# Mutating a nanobody against a PIN domain-containing protein

Target, a PIN domain-containing protein from Synechococcales: MERKRLVLDANILIRGCFGRRVRAVLADHADQADFFVAQAAFSEASRYVADLAGRRGLDAAVCTEALHSLLSIVQVVDDELLEHARDEALARIRDPEDWPTLALSLQLECAVWTEDQDFFGTGVATWTCATVERYLRG

Starting nanobody, numbered sequentially: EVKLVESGGGLVQPGGSLRLSCAASGSLSSLLNVGWYRQTPGKQRDLVADILFNGSAYYGDSVKGRFTISRDNTKNTVYLQMNSLKPEDTAVYYCYGTYGTTRPYWGQGTQVTVSS

A model of the two together, with the target as the first chain:
Amino acid sequence: MERKRLVLDANILIRGCFGRRVRAVLADHADQADFFVAQAAFSEASRYVADLAGRRGLDAAVCTEALHSLLSIVQVVDDELLEHARDEALARIRDPEDWPTLALSLQLECAVWTEDQDFFGTGVATWTCATVERYLRG
Amino acid sequence: EVKLVESGGGLVQPGGSLRLSCAASGSLSSLLNVGWYRQTPGKQRDLVADILFNGSAYYGDSVKGRFTISRDNTKNTVYLQMNSLKPEDTAVYYCYGTYGTTRPYWGQGTQVTVSS
Repeated sequence: MERKRLVLDANILIRGCFGRRVRAVLADHADQADFFVAQAAFSEASRYVADLAGRRGLDAAVCTEALHSLLSIVQVVDDELLEHARDEALARIRDPEDWPTLALSLQLECAVWTEDQDFFGTGVATWTCATVERYLRG
Repeated sequence: EVKLVESGGGLVQPGGSLRLSCAASGSLSSLLNVGWYRQTPGKQRDLVADILFNGSAYYGDSVKGRFTISRDNTKNTVYLQMNSLKPEDTAVYYCYGTYGTTRPYWGQGTQVTVSS
């Protein structure tokens, strides 16, 4: 069976940092699927995690390590590699800040794992935490 | 697009209680973080309380022990129970929510006035 591919948005990485569901899905399917994130989305998740840790008095180093631990499975794709798809992604996405995630999905011809409705109507398939394993198992 | 609508503000005497509600038009469970900020004239917005997707709640120091945040995913509503209110709690209270990578969604604000 051909390996499935899936692009994660920043929301999913943050959930993986502070919850168990995303980590379990990644670990359960790592030998049969490839997972990707745009560099810009990873940077956004990093900023969010640092800000949250500061506001809540959490150990920022621990939170950052939890986020980085996901990279043992999730591959970061440099933004420079997405420039070819940039204009097409910007034309389709409602929030311009999401263009790198959409561009990566277009370039890899694969779905996006997201909880964000901004990807509706962009022409790529989307899967939520509740539905993603249906895709991965199929 | 998520729209947030606050209710429950009003005038209350010191020592009194008030419960604020924030109704979300979209799925509340999709948001990473939902909560409340407040703003008094001439000051920056202050974080009052928020609650993560996993149920973890956080409170600002000035309200800890007096305020309780909760969420009801079946009603798509976030609540702020405010007890032992003080004149210093007088402010416009704003509900907010975020997906993490998008701009925060803000409600319109509801006035809370604590006065004799």

All structures and mutation effects here are computed predictions, not measurements.

## Glutamate for Asn33, methionine for Thr98

Q: The binder's Asn33 grazes target Tyr48, Arg55 and Arg56, and its Thr98 grazes that tyrosine. True or false: glutamate in place of Asn33, with methionine in place of Thr98, costs predicted binding.

A: False; predicted binding rises greatly, and this mutant becomes the template for further mutations. Glu33 hydrogen-bonds to target Tyr48 and salt-bridges Arg55, while Met98 rests against Tyr48. Both probably firm up loose contacts, though their contributions cannot be separated.

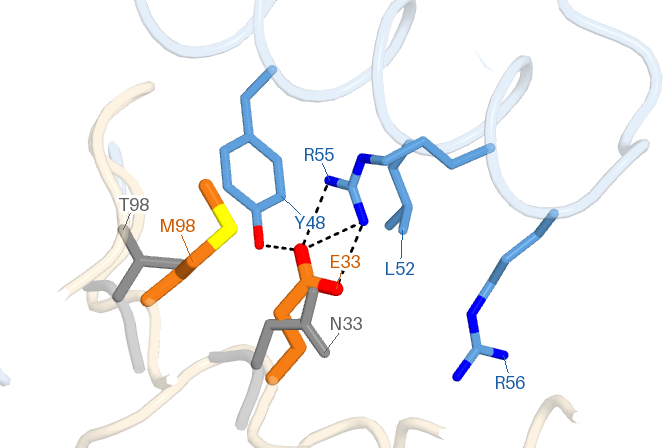
Glu33 and Met98 (orange, old side chains gray) with target Tyr48, Leu52, Arg55 and Arg56 (blue). Only one of the repeated predictions is pictured each time, with dashes for its possible hydrogen bonds; the text goes by what most predictions agree on, which may be fewer bonds.

## Glutamine for Leu52, phenylalanine for Ser56

Q: Binder Leu52 lies against the target's own Leu52 and Arg56, and binder Ser56 hydrogen-bonds to that arginine. Does glutamine in place of Leu52, with phenylalanine in place of Ser56, tighten the hold?

A: Seemingly not; the modelled grip loosens. Gln52 only brushes those partners and Phe56 finds no lasting contact, probably outweighing gains elsewhere.

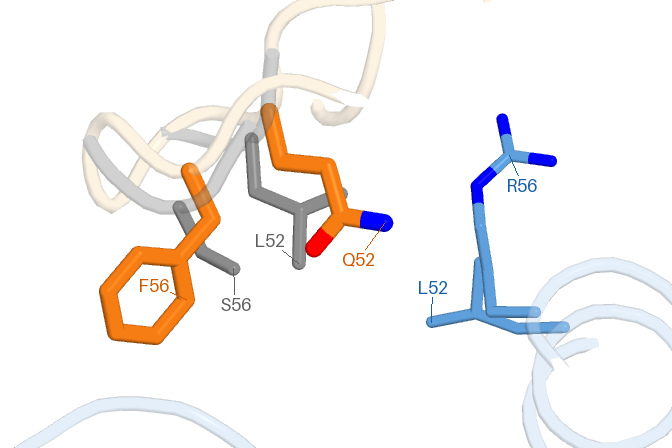
Gln52 and Phe56 with target Leu52 and Arg56.

## Leucine for Phe53

Q: Binder Phe53 nestles against target Arg15, Phe18 and Gly19. Is leucine in its place an upgrade?

A: No, a predicted downgrade. Of those three, leucine keeps only Arg15, apparently covering less than the flat ring.

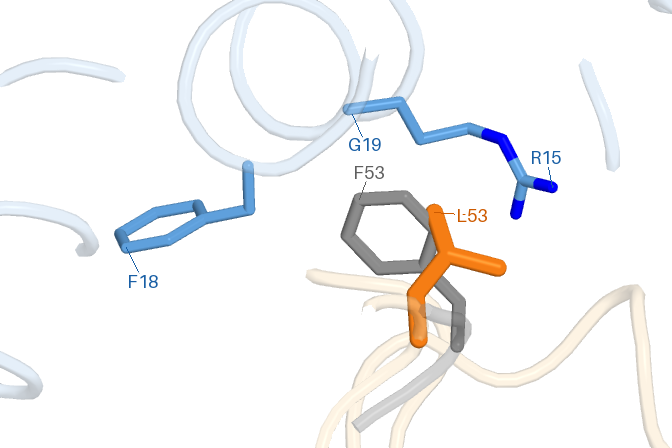
Leu53 with target Arg15, Phe18 and Gly19.

## Phenylalanine for Thr101

Q: Binder Thr101 skims target Glu44 and Tyr48. True or false: phenylalanine in place of Thr101 weakens predicted binding.

A: False; predicted binding improves, giving a new template. Phe101 lies against target Arg47, Tyr48 and Asp51, and its backbone hydrogen-bonds to Glu44. Longer reach probably helps, and binder Tyr99 gains contacts too.

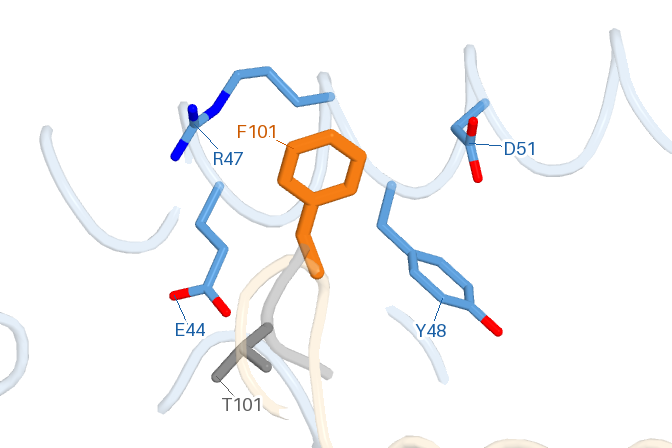
Phe101 with target Glu44, Arg47, Tyr48 and Asp51.

## Arginine for Ser56

Q: Binder Ser56 hydrogen-bonds to target Arg56 through backbone and side chain. Does arginine in place of Ser56 hold on more tightly?

A: Seemingly not; the computed grip slackens. Both bonds disappear, as does binder Asp50's salt bridge to target Arg55. A bulky positive residue probably fits poorly beside these arginines.

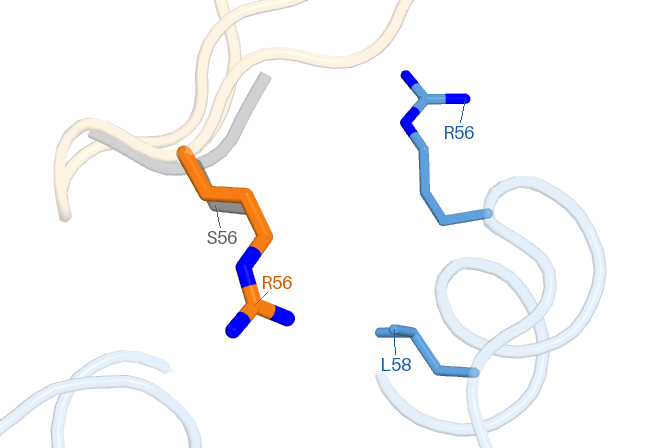
Arginine at binder position 56 with target Arg56 and Leu58.

## Lysine for Ser30, isoleucine for Asn54, valine for Tyr99

Q: Binder Ser30 hydrogen-bonds to target Asn11 and Arg15, and Asn54 to target Phe18's backbone. Binder Tyr99 engages target Asp9, Asn11, Thr114, Glu115 and Asp116. Are lysine, isoleucine and valine in their respective places an upgrade?

A: No, a large predicted downgrade. Lys30 loses its backbone bonds, Ile54 merely leans on target Phe18, and Val99 keeps only a backbone bond to target Asn11. The lost hydrogen bonds probably matter, but no single mutation can be blamed.

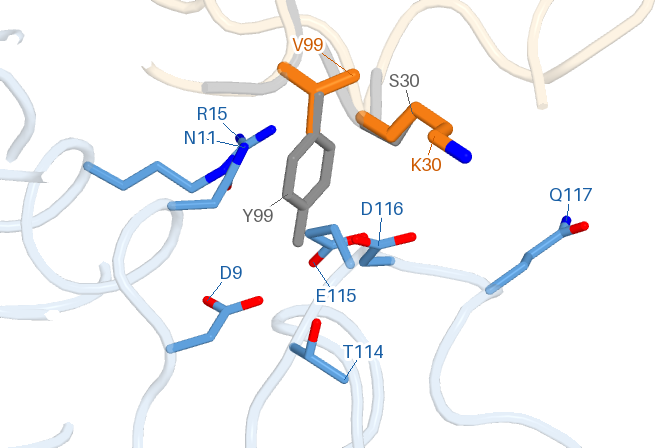
Val99 and Lys30 with target Asp9, Asn11, Arg15 and Thr114 through Gln117.

## Alanine for Thr102

Q: Binder Thr102 touches and hydrogen-bonds to target Glu97. True or false: alanine in place of Thr102 sacrifices predicted binding.

A: False; predicted binding is retained, and the template stays. Alanine makes no stable contact, so that bond appears dispensable.

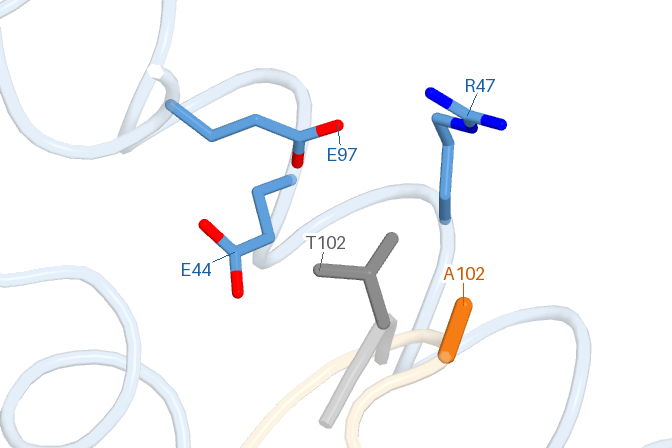
Ala102 with target Glu44, Arg47 and Glu97.

## Glutamate for Phe53, asparagine for Gly100

Q: Binder Phe53 covers target Arg15, Phe18 and Gly19, while Gly100 grazes target Glu44 and Tyr48. Does glutamate in place of Phe53, with asparagine in place of Gly100, strengthen the hold?

A: Seemingly not; the predicted grip loosens. Glu53 salt-bridges target Arg15 but abandons Phe18 and Gly19. Binder Asn100 hydrogen-bonds to target Glu44, which loses its bond to binder Phe101. The new pairings apparently cannot repay the losses.

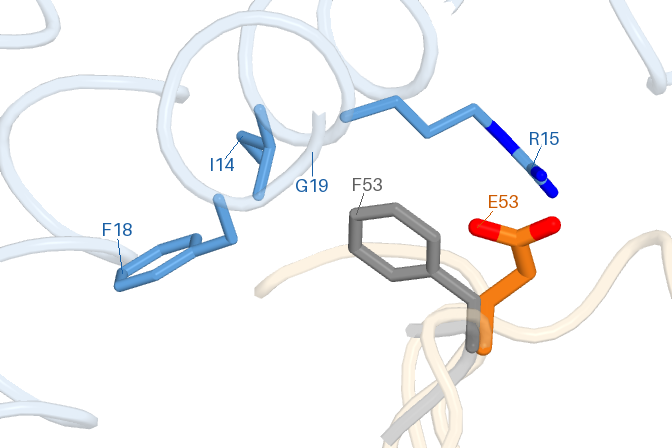
Glu53 with target Ile14, Arg15, Phe18 and Gly19.

## Tryptophan for Phe53

Q: On that same target patch of Arg15, Phe18 and Gly19, is tryptophan in place of Phe53 an upgrade?

A: No, a computed downgrade. Tryptophan keeps Arg15 and Phe18 but, like leucine and glutamate, misses Gly19. Shape seems to matter beyond aromatic character.

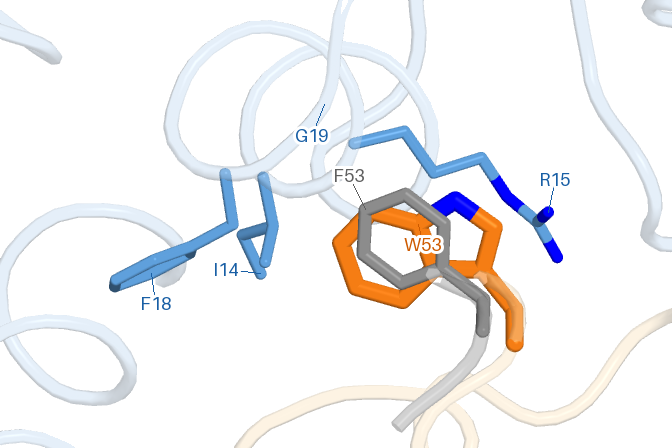
Trp53 with target Ile14, Arg15, Phe18 and Gly19.

## Aspartate for Ser29, glutamate for Leu31

Q: Binder Ser29's backbone hydrogen-bonds to target Arg15, which binder Leu31 brushes. True or false: aspartate in place of Ser29, with glutamate in place of Leu31, costs predicted binding.

A: True, much predicted binding is lost. The mutant cannot be placed reliably on the target, so contacts cannot explain why.

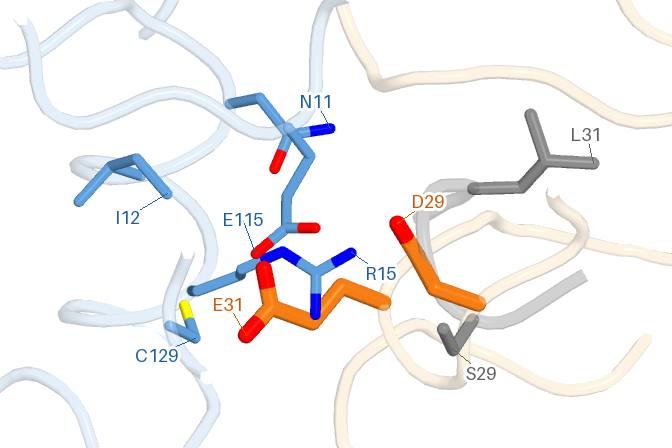
Asp29 and Glu31, overlaid on the template's pose, with target Asn11, Arg15 and Glu115.

## Alanine for Gly100

Q: Binder Gly100 scarcely reaches target Glu44 and Tyr48. Does alanine in place of Gly100 hold on more tightly?

A: Seemingly not; the modelled grip stays similar, and glycine remains. Alanine only grazes target Glu44, which gains a hydrogen bond from binder Thr102. There appears to be room for a methyl group.

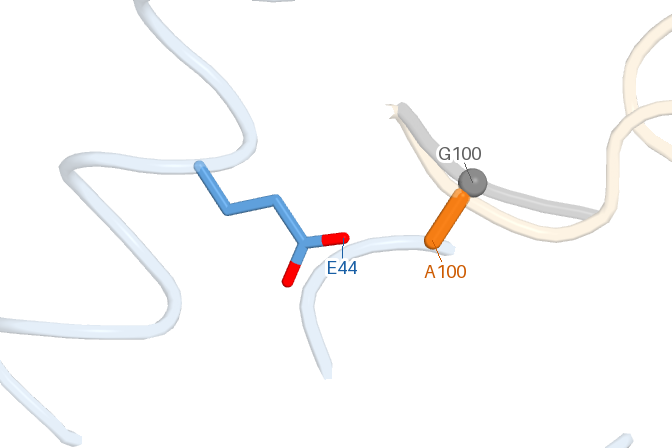
Ala100 with target Glu44.

## Threonine for Ala57, serine for Thr102, lysine for Pro104

Q: In the binder, Ala57 brushes target Arg56, Thr102 bonds to target Glu97, and Pro104 has no regular partner. Are threonine, serine and lysine in their respective places an upgrade?

A: Yes, a predicted upgrade, and all three enter the template. Thr57 still only brushes the arginine, Ser102 keeps the hydrogen bond, and Lys104 finds no lasting partner. These contacts leave the gain unexplained.

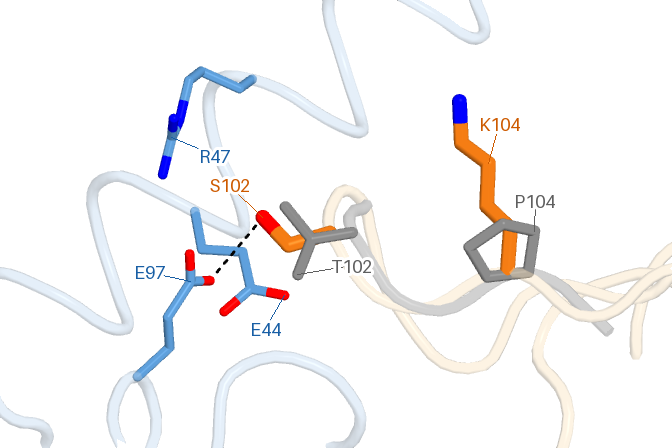
Ser102 and Lys104 with target Glu44, Arg47 and Glu97.

## Tyrosines for Leu31 and Leu32, proline for Asp50

Q: In the binder, Leu31 skims target Arg15, Leu32 sits against target Asn11, Ile14 and Tyr48, and Asp50 salt-bridges target Arg55 and Arg56. True or false: tyrosines in place of both leucines, with proline in place of Asp50, reduce predicted binding.

A: True, predicted binding falls sharply, and no trustworthy arrangement emerges. Lost charge, a strained strand or crowding by the rings might each contribute.

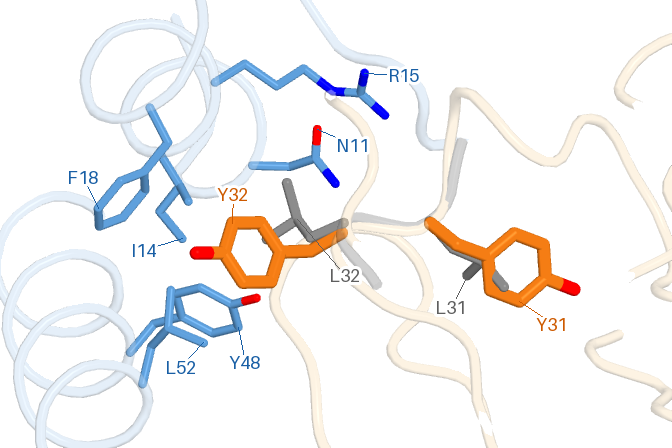
Tyr31 and Tyr32, overlaid on the template's pose, with target Asn11, Ile14, Arg15 and Tyr48.

## Leucine for Phe53, tyrosine for Ser56

Q: Binder Phe53 spans target Arg15, Phe18 and Gly19, and Ser56 bonds to target Arg56. Does leucine in place of Phe53, with tyrosine in place of Ser56, tighten the hold?

A: Seemingly not; the predicted grip loosens greatly. Leu53 retains only target Arg15, and Tyr56 hardly reaches target Arg56. Leucine already hurt alone, and losing serine's bonds probably compounds that.

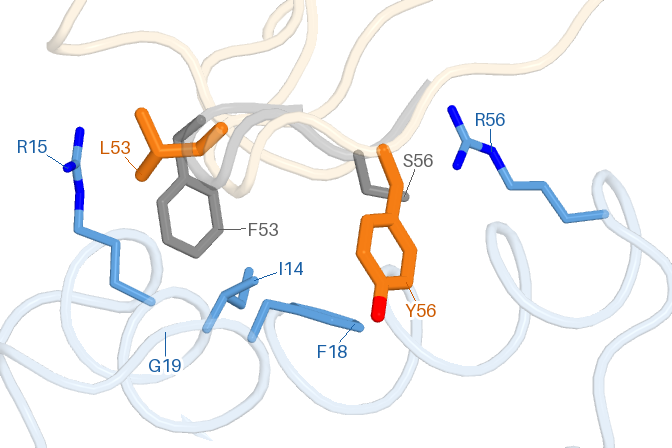
Leu53 and Tyr56 with target Arg15, Phe18, Gly19 and Arg56.

## Glutamine for Phe101

Q: Binder Phe101 meets target Arg47, Tyr48 and Asp51, its backbone bonding to Glu44. Is glutamine in place of Phe101 an upgrade?

A: No, more of a predicted sidegrade, so phenylalanine stays. Glutamine makes the same contacts, suggesting that reach matters more than a ring.

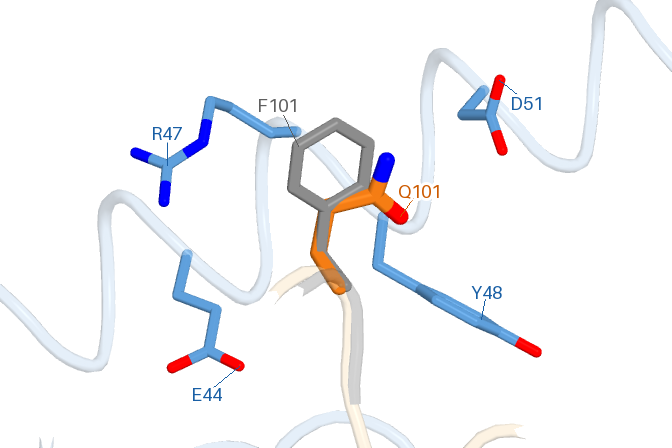
Gln101 with target Glu44, Arg47, Tyr48 and Asp51.

## What this target wants

The best design carries Glu33, Thr57, Met98, Phe101, Ser102 and Lys104, and is predicted to bind far better than the start.

Final sequence: EVKLVESGGGLVQPGGSLRLSCAASGSLSSLLEVGWYRQTPGKQRDLVADILFNGSTYYGDSVKGRFTISRDNTKNTVYLQMNSLKPEDTAVYYCYGMYGFSRKYWGQGTQVTVSS

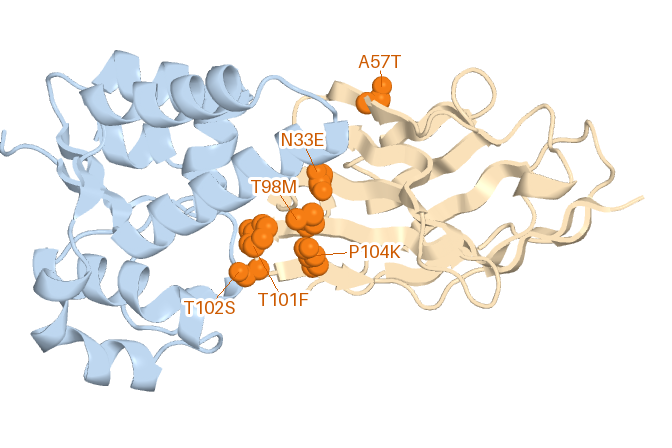
The final complex, target pale blue and binder pale orange, with mutated side chains as orange spheres.

The predictions favor acids at binder positions 33 and 50 facing the target's Arg55 and Arg56 patch, supported by leucine at 52 and a small hydrogen-bonding serine at 56. Around target Tyr48, they favor nonpolar Leu32 and Met98, plus a side chain at 101 with the reach of phenylalanine or glutamine. Binder Phe53 beats every replacement tried, and Tyr99 appears well suited to the target's acidic loops.

Binder positions 100 and 102 tolerate small substitutions. The predictions discourage bulk at 56 and, on evidence from combined mutations only, disturbing residues 29 to 32, Asp50, Leu52, Asn54 or Tyr99.